# Reading an antibody interface on a bacterial KTSC domain

A glutamate projects from a helix of our target, a bacterial KTSC domain-containing protein, with a serine-rich loop and a tyrosine-bearing strand in the same site. What should an antibody Fv offer such a surface? All structures and outcomes here are computed predictions, untested by experiment.

Target sequence: MERSPVSSSNVESVGYDEDSETLEVEFKNGTLYQYFDVPQSAFNGLVNADSVGGYLAENIKGVYRYSRV

Starting antibody: VH: QVQLQQSGPGLVKPSQTLSLTCGISGDSITTPYVWWNWLRQSPSRGLEWLGRTFTAYEPENDYAVSMKSRITINPDTSRNQFSLQLNSVTPEDTAVYYCARQIRDGSGGPGWYADVWGRGTLVTVSS VL: QSVLTQPPSASGTPGQRVTISCSGSSSNIGENDVNWYQQVPGKPPKLLIYYNNQRPSGVSDRFSGSKSGTSASLAISGLQSEDEADYYCEALDGDLEGYVFGGGTKLTVL

A model of the two together, with the target as the first chain:
């Protein structure tokens, strides 16, 4: 999945596939996670947030099903 | 009724590893929409959040940026407990350590809050 | 130093109303909800308010919370002697990507 770099203490890059509603997050420790059934509005919130890592912690992590890639 | 029972040594020597365990009764460590947290409290620093683990799937951990290089939180699903390991301790790590359950409102409000806390464990780091 | 700023102490007499402030920044209270915890001496913290102004079951309606801009406030009406405790505010900080607390306010009932 194509990802864009972000400014965060924990996140390196994020990507989103509209067709599968899958958010992909690359962390600075080299781990890669996919979050499933993430609506477009949640992805838009993430990329427009003042803090991508903060938004991820409050609104994505622990909310959507995920798998480590 | 969810209860958290903490255990671990109260005295640790400088440069060693602080190790604590939090047992869970009345809930499962794998419950979705629940984070399991470690915090600490000292007179000089007040309350500090150290990190959390989520284990409904493969473990997902968040650590405080100031602690990342020294901290590990390990869930143990077979014993329904989670542990804290803090490496290379100094006297500044002397504190009362707490575990806590963090939940969110199912009606869709953002954000997490700690609704159940352990009783605390005083850990002194001293020669 | 705590990331969120609270007055170190507050006091009131039984029956009065007391407020406890919590001052933060745009990276924490400005963008995230505030939780409040009560800590009786020798006990762990106990959840008092979540999502700025919501009370969990079993918490008296004498406790209320509010948030405006980068600041939050806890109000205690009808002050009682059992309200003597330390009170802490908490929020996620987006720059630290983690939870931050106020330094605590020691409430004395005179």
């Amino acid at each position: 999945m194509e990802r864009s770099p972000v400014s965060s203490s924990n996140v390196e890059s994020v990507g989103y596939d509209e067709d599968s509603e899958t958010l992909e997050v690359e962390f600075k420790n080299g781990t890669l996670y996919q979050y499933f059934d993430v609506p477009q509005s949640a992805f838009n919130g993430l990329v427009n947030a003042d803090s991508v890592g903060g938004y991820l912690a409050e609104n994505i992590k622990g909310v959507y099903r995920y798998s480590r890639v | 009724q969810v209860q958290l029972q903490q255990s671990g040594p109260g005295l640790v020597k400088p440069s060693q590893t602080l190790s604590l365990t939090c047992g869970i009764s009345g809930d499962s460590i794998t419950t979705p929409y629940v984070w399991w947290n470690w915090l600490r409290q000292s007179p000089s620093r007040g309350l500090e959040w150290l990190g959390r683990t989520f284990t409904a799937y493969e473990p997902e951990n968040d650590y405080a940026v100031s602690m990342k290089s020294r901290i590990t939180i390990n869930p143990d699903t077979s014993r329904n407990q989670f542990s804290l390991q803090l490496n290379s301790v100094t006297p500044e790590d002397t504190a009362v350590y707490y575990c806590a359950r963090q939940i969110r409102d199912g009606s869709g409000g953002p954000g997490w809050y700690a609704d159940v806390w352990g009783r605390g464990t005083l850990v002194t780091v001293s020669s | 130093q705590s990331v969120l700023t609270q007055p170190p102490s507050a006091s009131g007499t039984p029956g009065q109303r007391v407020t406890i402030s919590c001052s933060g920044s745009s990276s924490n209270i400005g963008e995230n909800d505030v939780n409040w915890y009560q800590q009786v001496p020798g006990k762990p913290p106990k959840l008092l308010i979540y999502y700025n102004n919501q009370r969990p079951s079993g918490v008296s309606d004498r406790f209320s919370g509010s948030k405006s801009g980068t600041s939050a406030s806890l109000a205690i009406s009808g002050l009682q002697s059992e309200d003597e405790a330390d009170y802490y505010c908490e929020a996620l900080d987006g720059d630290l990507e983690g939870y931050v607390f106020g330094g605590g306010t020691k409430l004395t009932v005179l």

HC and LC mark the antibody's heavy and light chains, each numbered sequentially rather than by an antibody numbering scheme. Every variant is made from, and compared with, the working design, meaning the best so far.

## 1. HC F54E

HC F54, in CDR-H2, rests against target G62 and Y66. Would one expect the F54E variant to bind less well than the starting design?

Result: Yes, far weaker binding is predicted. The model cannot place the variant confidently. A flat ring suits a glycine and a tyrosine, whereas a carboxylate probably pays to shed its water there.

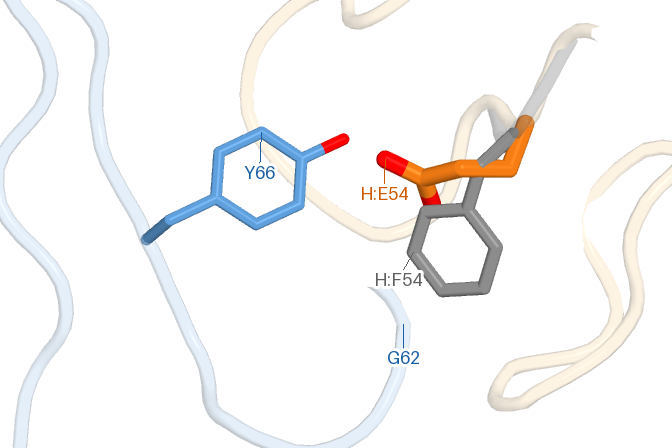
HC F54E laid onto the earlier pose near target G62 and Y66, with the old side chain gray, the new one orange and target residues blue. Each close-up shows one of several predicted models, with close polar atoms joined by dashes; only those that persist from model to model count as bonds in the text.

## 2. HC Y57S

HC Y57, in the same loop, lies against target R65 and Y66. Does Y57S improve predicted binding?

Result: No, it is a large regression, with no reliable pose. Lost packing or altered loop shape may contribute, but one substitution cannot establish that a ring is required.

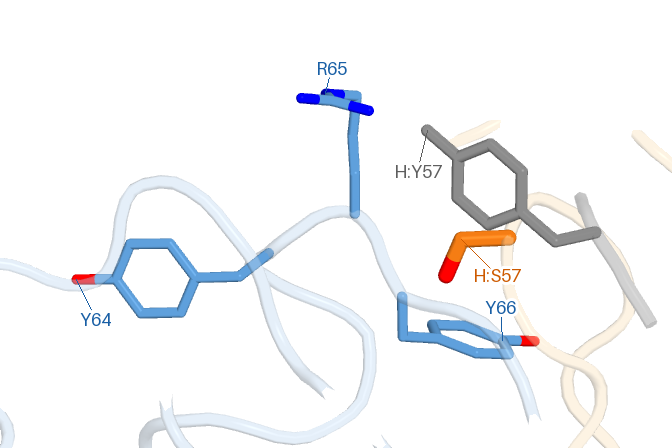
HC Y57S laid onto the earlier pose beside target Y64, R65 and Y66.

## 3. HC W112R

HC W112, in CDR-H3, covers target E58 and G62. Is the binder improved by W112R?

Result: It appears not; predicted binding worsens greatly, and the pose becomes uncertain. Arginine could in principle pair with the glutamate, but it probably cannot replace the indole's broad, rigid surface.

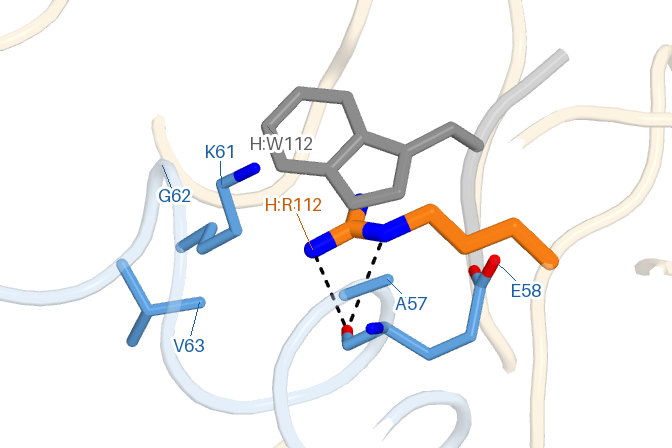
HC W112R with target A57, E58, K61, G62 and V63.

## 4. LC Y99H

LC Y99, in CDR-L3, hydrogen-bonds to target E58. Is Y99H expected to bind less well than the working design?

Result: Yes, weaker binding is expected. No dependable pose emerges. Histidine can donate a hydrogen bond, but it is shorter and may fall short of the carboxylate.

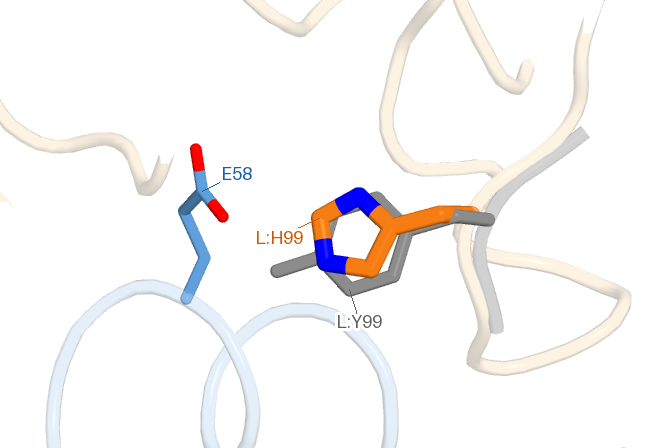
LC Y99H near target E58.

## 5. HC Y33E/Y57T and LC D95S

HC Y33, in CDR-H1, packs against target V63, and HC Y57 against target R65 and Y66. LC D95, in CDR-L3, only grazes target S9 and S51. Do HC Y33E/Y57T and LC D95S together improve modelled binding?

Result: No, they bring a large regression and an unresolved pose. Putting a charge against valine is a plausible cost, though the three changes cannot be separated.

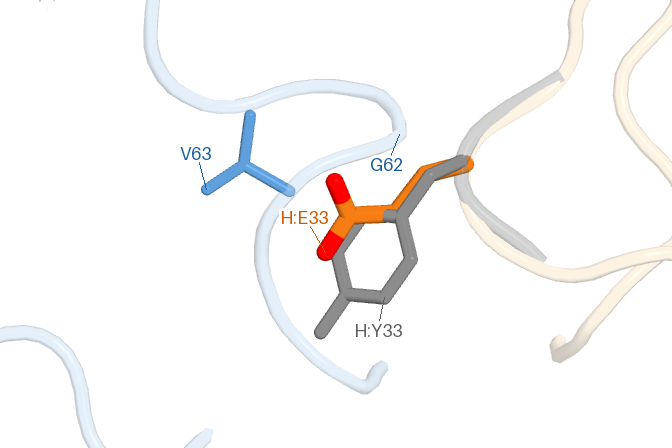
HC Y33E laid onto the earlier pose by target G62 and V63.

## 6. HC W35S/E60F and LC E97Y

HC W35 lies on target K61 and G62. HC E60 hydrogen-bonds to target Y35 and contacts target K61 and Y66. LC E97 hydrogen-bonds along target S8, S9 and N10 and touches target G53. Is the binder improved by HC W35S/E60F with LC E97Y?

Result: It appears not; computed binding is far worse, with no trustworthy pose. The variant disturbs both aromatic packing and a polar network, and any of its changes could be responsible.

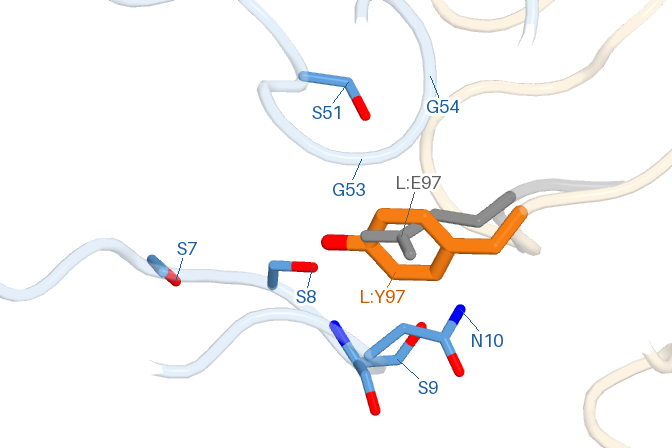
LC E97Y laid onto the earlier pose among target S7–N10, S51, G53 and G54.

## 7. LC N32W/G98E

LC N32, in CDR-L1, just brushes target E58, while LC G98, in CDR-L3, has no lasting target contact. Would one expect N32W/G98E to bind less well than the working design?

Result: No, better binding is predicted, and both changes are carried forward. LC W32 spreads over target G54, Y55 and E58; LC E98 makes no persistent contact. A glycine leaves a helix surface open to a flat ring, so tryptophan is the likelier contributor, although it is not tried alone.

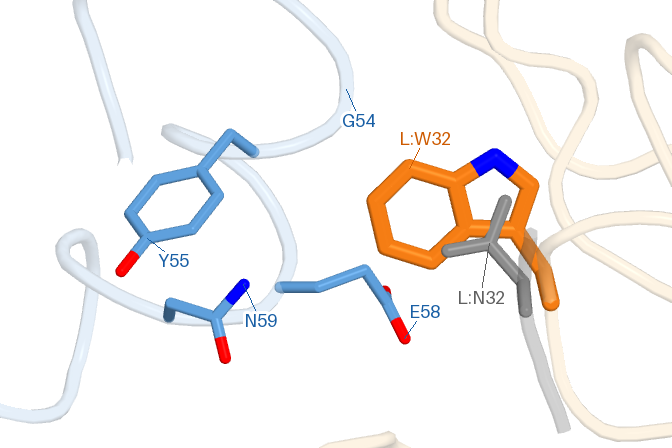
LC N32W against target G54, Y55, E58 and N59.

## 8. HC E60L

In the working design, HC E60 of CDR-H2 sits against target Y33, Y35, K61 and Y66, hydrogen-bonding to target Y35. Does E60L improve predicted binding?

Result: Yes, it is an improvement, and it joins the working design. Leucine gives up target Y35 but still packs against target Y33, K61 and Y66. Aromatic rings and a lysine's hydrocarbon stem probably suit a compact nonpolar group better than a partly buried charge, even at the price of a hydrogen bond.

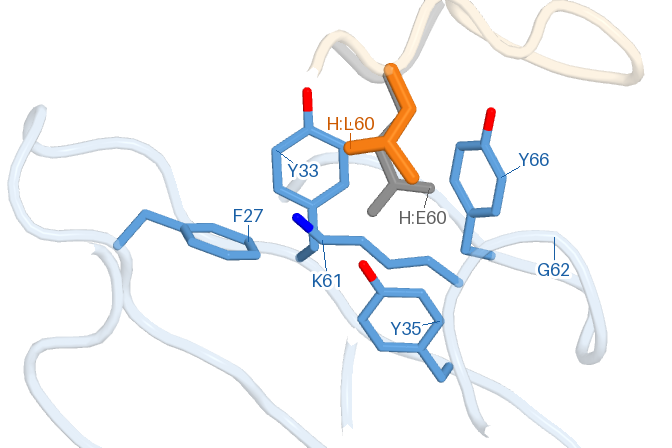
HC E60L among target F27, Y33, Y35, K61, G62 and Y66.

## 9. HC V34T/Y57G/P110G

HC V34, in CDR-H1, has no regular target contact. HC Y57 lies on target R65 and Y66, and HC P110, in CDR-H3, skims target E58 and N59. Is the binder improved by V34T/Y57G/P110G?

Result: It appears so; predicted binding improves, and all three changes are kept. HC G57 only grazes target Y66, and the other two make no steady contact. Elsewhere, the HC A56 backbone gains a hydrogen bond to target Y66 and HC R104 gains one to target N59, while HC E58 loses its bond to the target R68 backbone.

The glycines may let the loops settle differently, though no single change can be credited. Despite the serine result, this background evidently manages without a ring at HC 57.

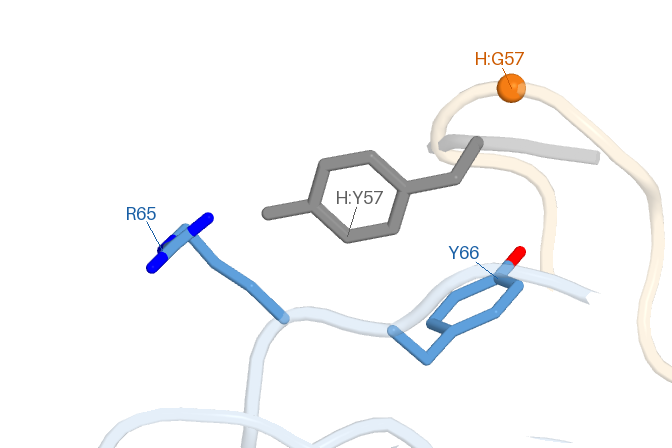
HC Y57G beside target R65 and Y66.

## 10. HC G57T and LC L96I

HC G57 has only a glancing contact with target Y66, as does LC L96, in CDR-L3, with target S9. Is HC G57T with LC L96I expected to bind less well than the working design?

Result: No, comparable binding is expected, and the working design stands. Both contacts stay marginal, and HC E58 regains its bond to the target R68 backbone. These side chains probably lie too far out to matter much here.

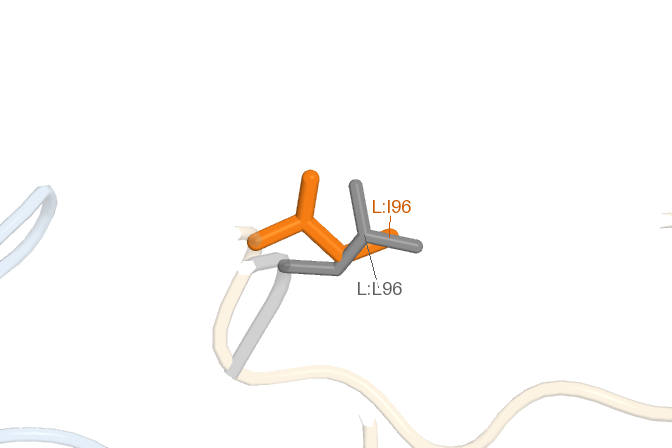
LC L96I, with no target residue close enough to be drawn.

## 11. HC G111V

HC G111, in CDR-H3, hardly reaches target E58. Does G111V improve modelled binding?

Result: No; it is neither better nor worse, and glycine stays. Valine touches the glutamate just as lightly, and HC W112 loses a hydrogen bond to the target A57 backbone. The added bulk seems to find no useful surface.

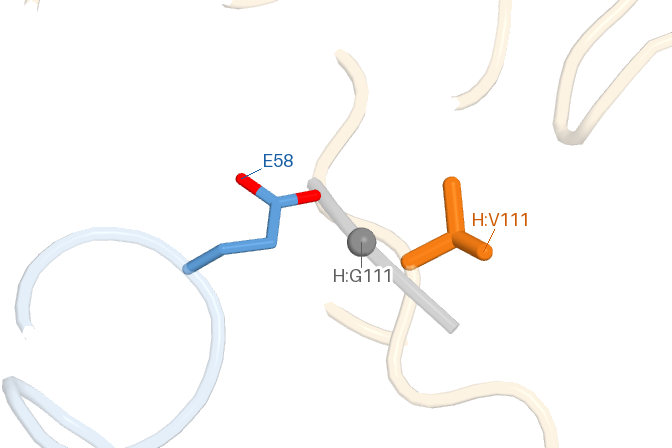
HC G111V near target E58.

## 12. HC G57M/W112K

HC G57 grazes target Y66. HC W112 covers target E58 and G62 and hydrogen-bonds to the backbone of target A57 and E58. Is the binder improved by G57M/W112K?

Result: It appears not; predicted binding worsens greatly. Methionine packs against target R65 and Y66, and lysine keeps the backbone bonds while adding a salt bridge to target E58. However, the indole's packing disappears, as do the contacts of HC W35 with target K61, HC A56 with target Y66, and LC E97 with the target S9 backbone. Alongside W112R, this suggests that charge cannot replace the ring, although methionine may share the blame.

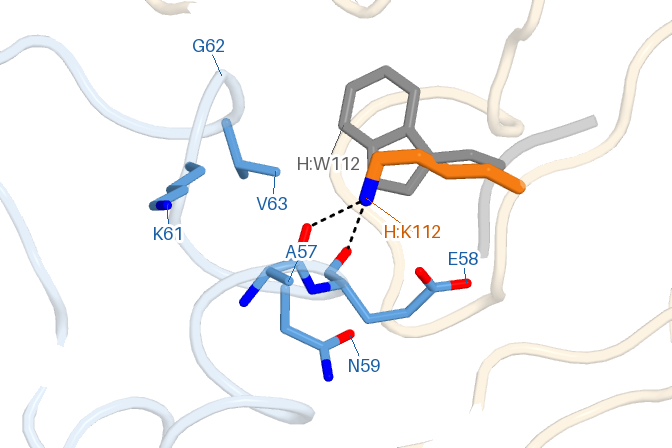
HC W112K with target A57, E58, N59, K61, G62 and V63.

## 13. LC Y99M

LC Y99 still hydrogen-bonds to target E58. Would one expect Y99M to bind less well than the working design?

Result: Yes, weaker binding is predicted. Methionine holds no steady contact with the target. Together with the histidine variant, this suggests that the position needs both tyrosine's reach and its hydrogen-bond donor.

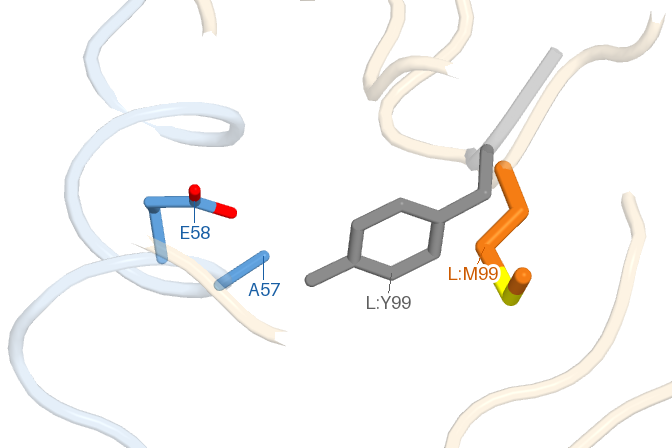
LC Y99M near target A57 and E58.

## 14. HC S107A and LC G94P

HC S107, in CDR-H3, brushes target V63. LC G94, in CDR-L3, hydrogen-bonds through its backbone to target S51. Does HC S107A with LC G94P improve computed binding?

Result: No, it is a regression. Both contacts persist. LC E97 loses a bond to target S9, the LC D95 backbone gains one, and LC Y99 packs against target E58. These exchanges do not clearly explain the decline; proline may strain a loop shape that glycine allows.

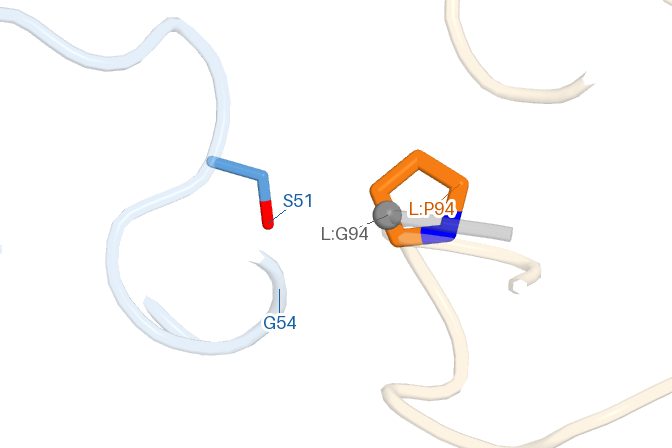
LC G94P beside target S51 and G54.

## 15. HC G111I and LC G94N

HC G111 skims target E58, and the LC G94 backbone bonds to target S51. Is the binder improved by HC G111I with LC G94N?

Result: It appears not; predicted binding is far worse. Isoleucine packs on target E58, which also gains contacts from HC W112 and LC Y99. Asparagine touches target S51, but the backbone bond is gone. Since valine is tolerated at HC 111 and both variants replacing LC G94 fare poorly, suspicion falls on asparagine, though isoleucine could also crowd the site.

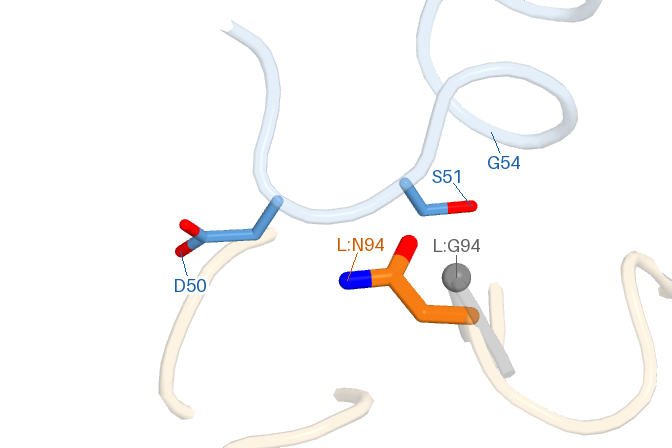
LC G94N beside target D50, S51 and G54.

## 16. HC F54W/S107E

HC F54 rests on target G62 and Y66, while HC S107 lightly touches target V63. Is F54W/S107E expected to bind less well than the working design?

Result: Yes, much weaker binding is expected. Tryptophan keeps the same partners, and glutamate packs against target V63 and Y64, hydrogen-bonding to the latter. The backbone bond from HC A56 to target Y66 gives way to one from HC L60, and HC E58 leaves target R68. The larger ring may displace CDR-H2, or the new charge may be costly beside valine.

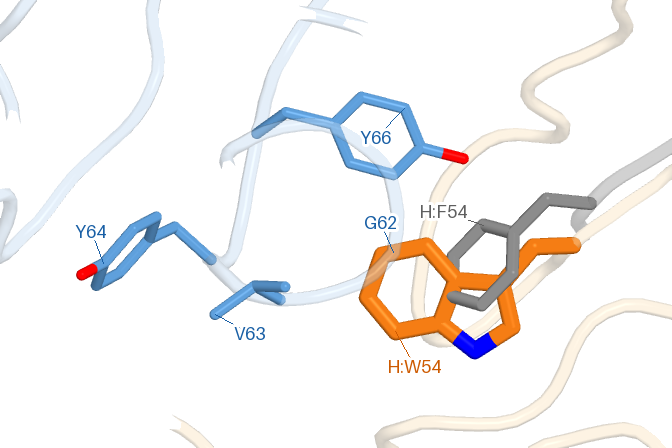
HC F54W with target G62, V63, Y64 and Y66.

## 17. HC L60M/R104I

HC L60 packs against target Y33, K61 and Y66. HC R104, in CDR-H3, hydrogen-bonds to target N59 and the target E58 backbone, and lies against target V63. Does L60M/R104I improve predicted binding?

Result: No, it is a large regression, and the pose cannot be trusted. Isoleucine cannot supply arginine's hydrogen bonds, which seems the likelier cost, but methionine is not tested separately.

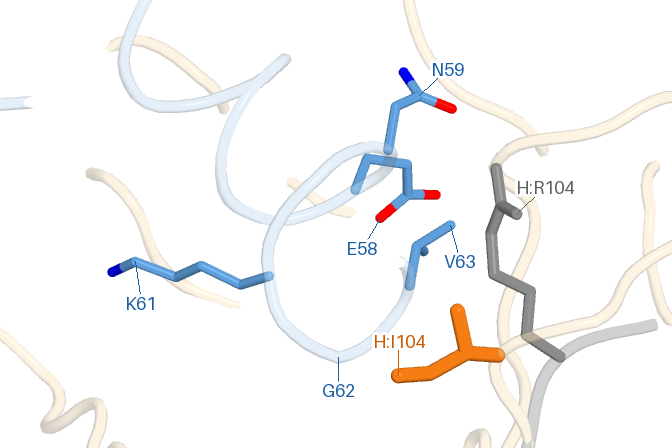
HC R104I laid onto the earlier pose near target E58, N59, K61, G62 and V63.

## What this target wants

The best design overall is variant 9, carrying HC V34T/Y57G/E60L/P110G and LC N32W/G98E. It is predicted to bind far better than the start, with a confidently modelled interface.

Final antibody: VH: QVQLQQSGPGLVKPSQTLSLTCGISGDSITTPYTWWNWLRQSPSRGLEWLGRTFTAGEPLNDYAVSMKSRITINPDTSRNQFSLQLNSVTPEDTAVYYCARQIRDGSGGGGWYADVWGRGTLVTVSS VL: QSVLTQPPSASGTPGQRVTISCSGSSSNIGEWDVNWYQQVPGKPPKLLIYYNNQRPSGVSDRFSGSKSGTSASLAISGLQSEDEADYYCEALDGDLEEYVFGGGTKLTVL

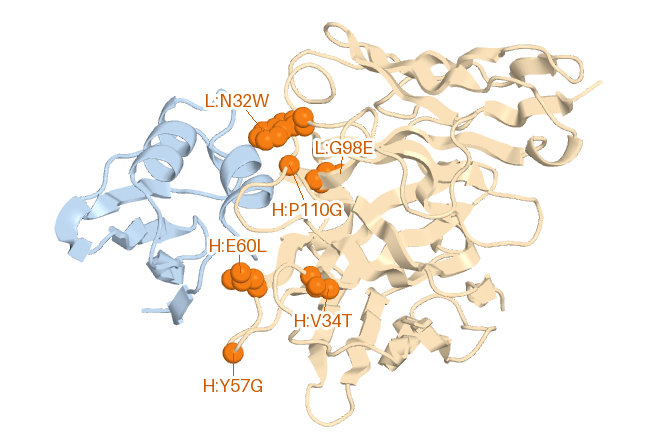
The final complex, with the target pale blue, the binder pale orange and side chains that differ from the start as orange spheres.

The predictions favor surrounding target E58 with rings and hydrogen-bond donors: tryptophan at HC 112, tyrosine at LC 99, arginine at HC 104 and probably tryptophan at LC 32. Around target K61, G62, V63 and Y66, they favor nonpolar packing from HC F54 and L60, with HC Y33 and W35 retained. At the serine-rich loop and target S51, they support keeping LC E97 and G94, though that evidence comes from combined changes. HC R52, D62 and K68 add polar contacts that no variant tests.

The predictions disfavor trading packing rings for charges, removing the donor at LC 99, and adding bulk merely to make more contacts. Positions that only skim the target, such as HC 57 and 111 in the final design, seem to accept modest side chains with little to gain.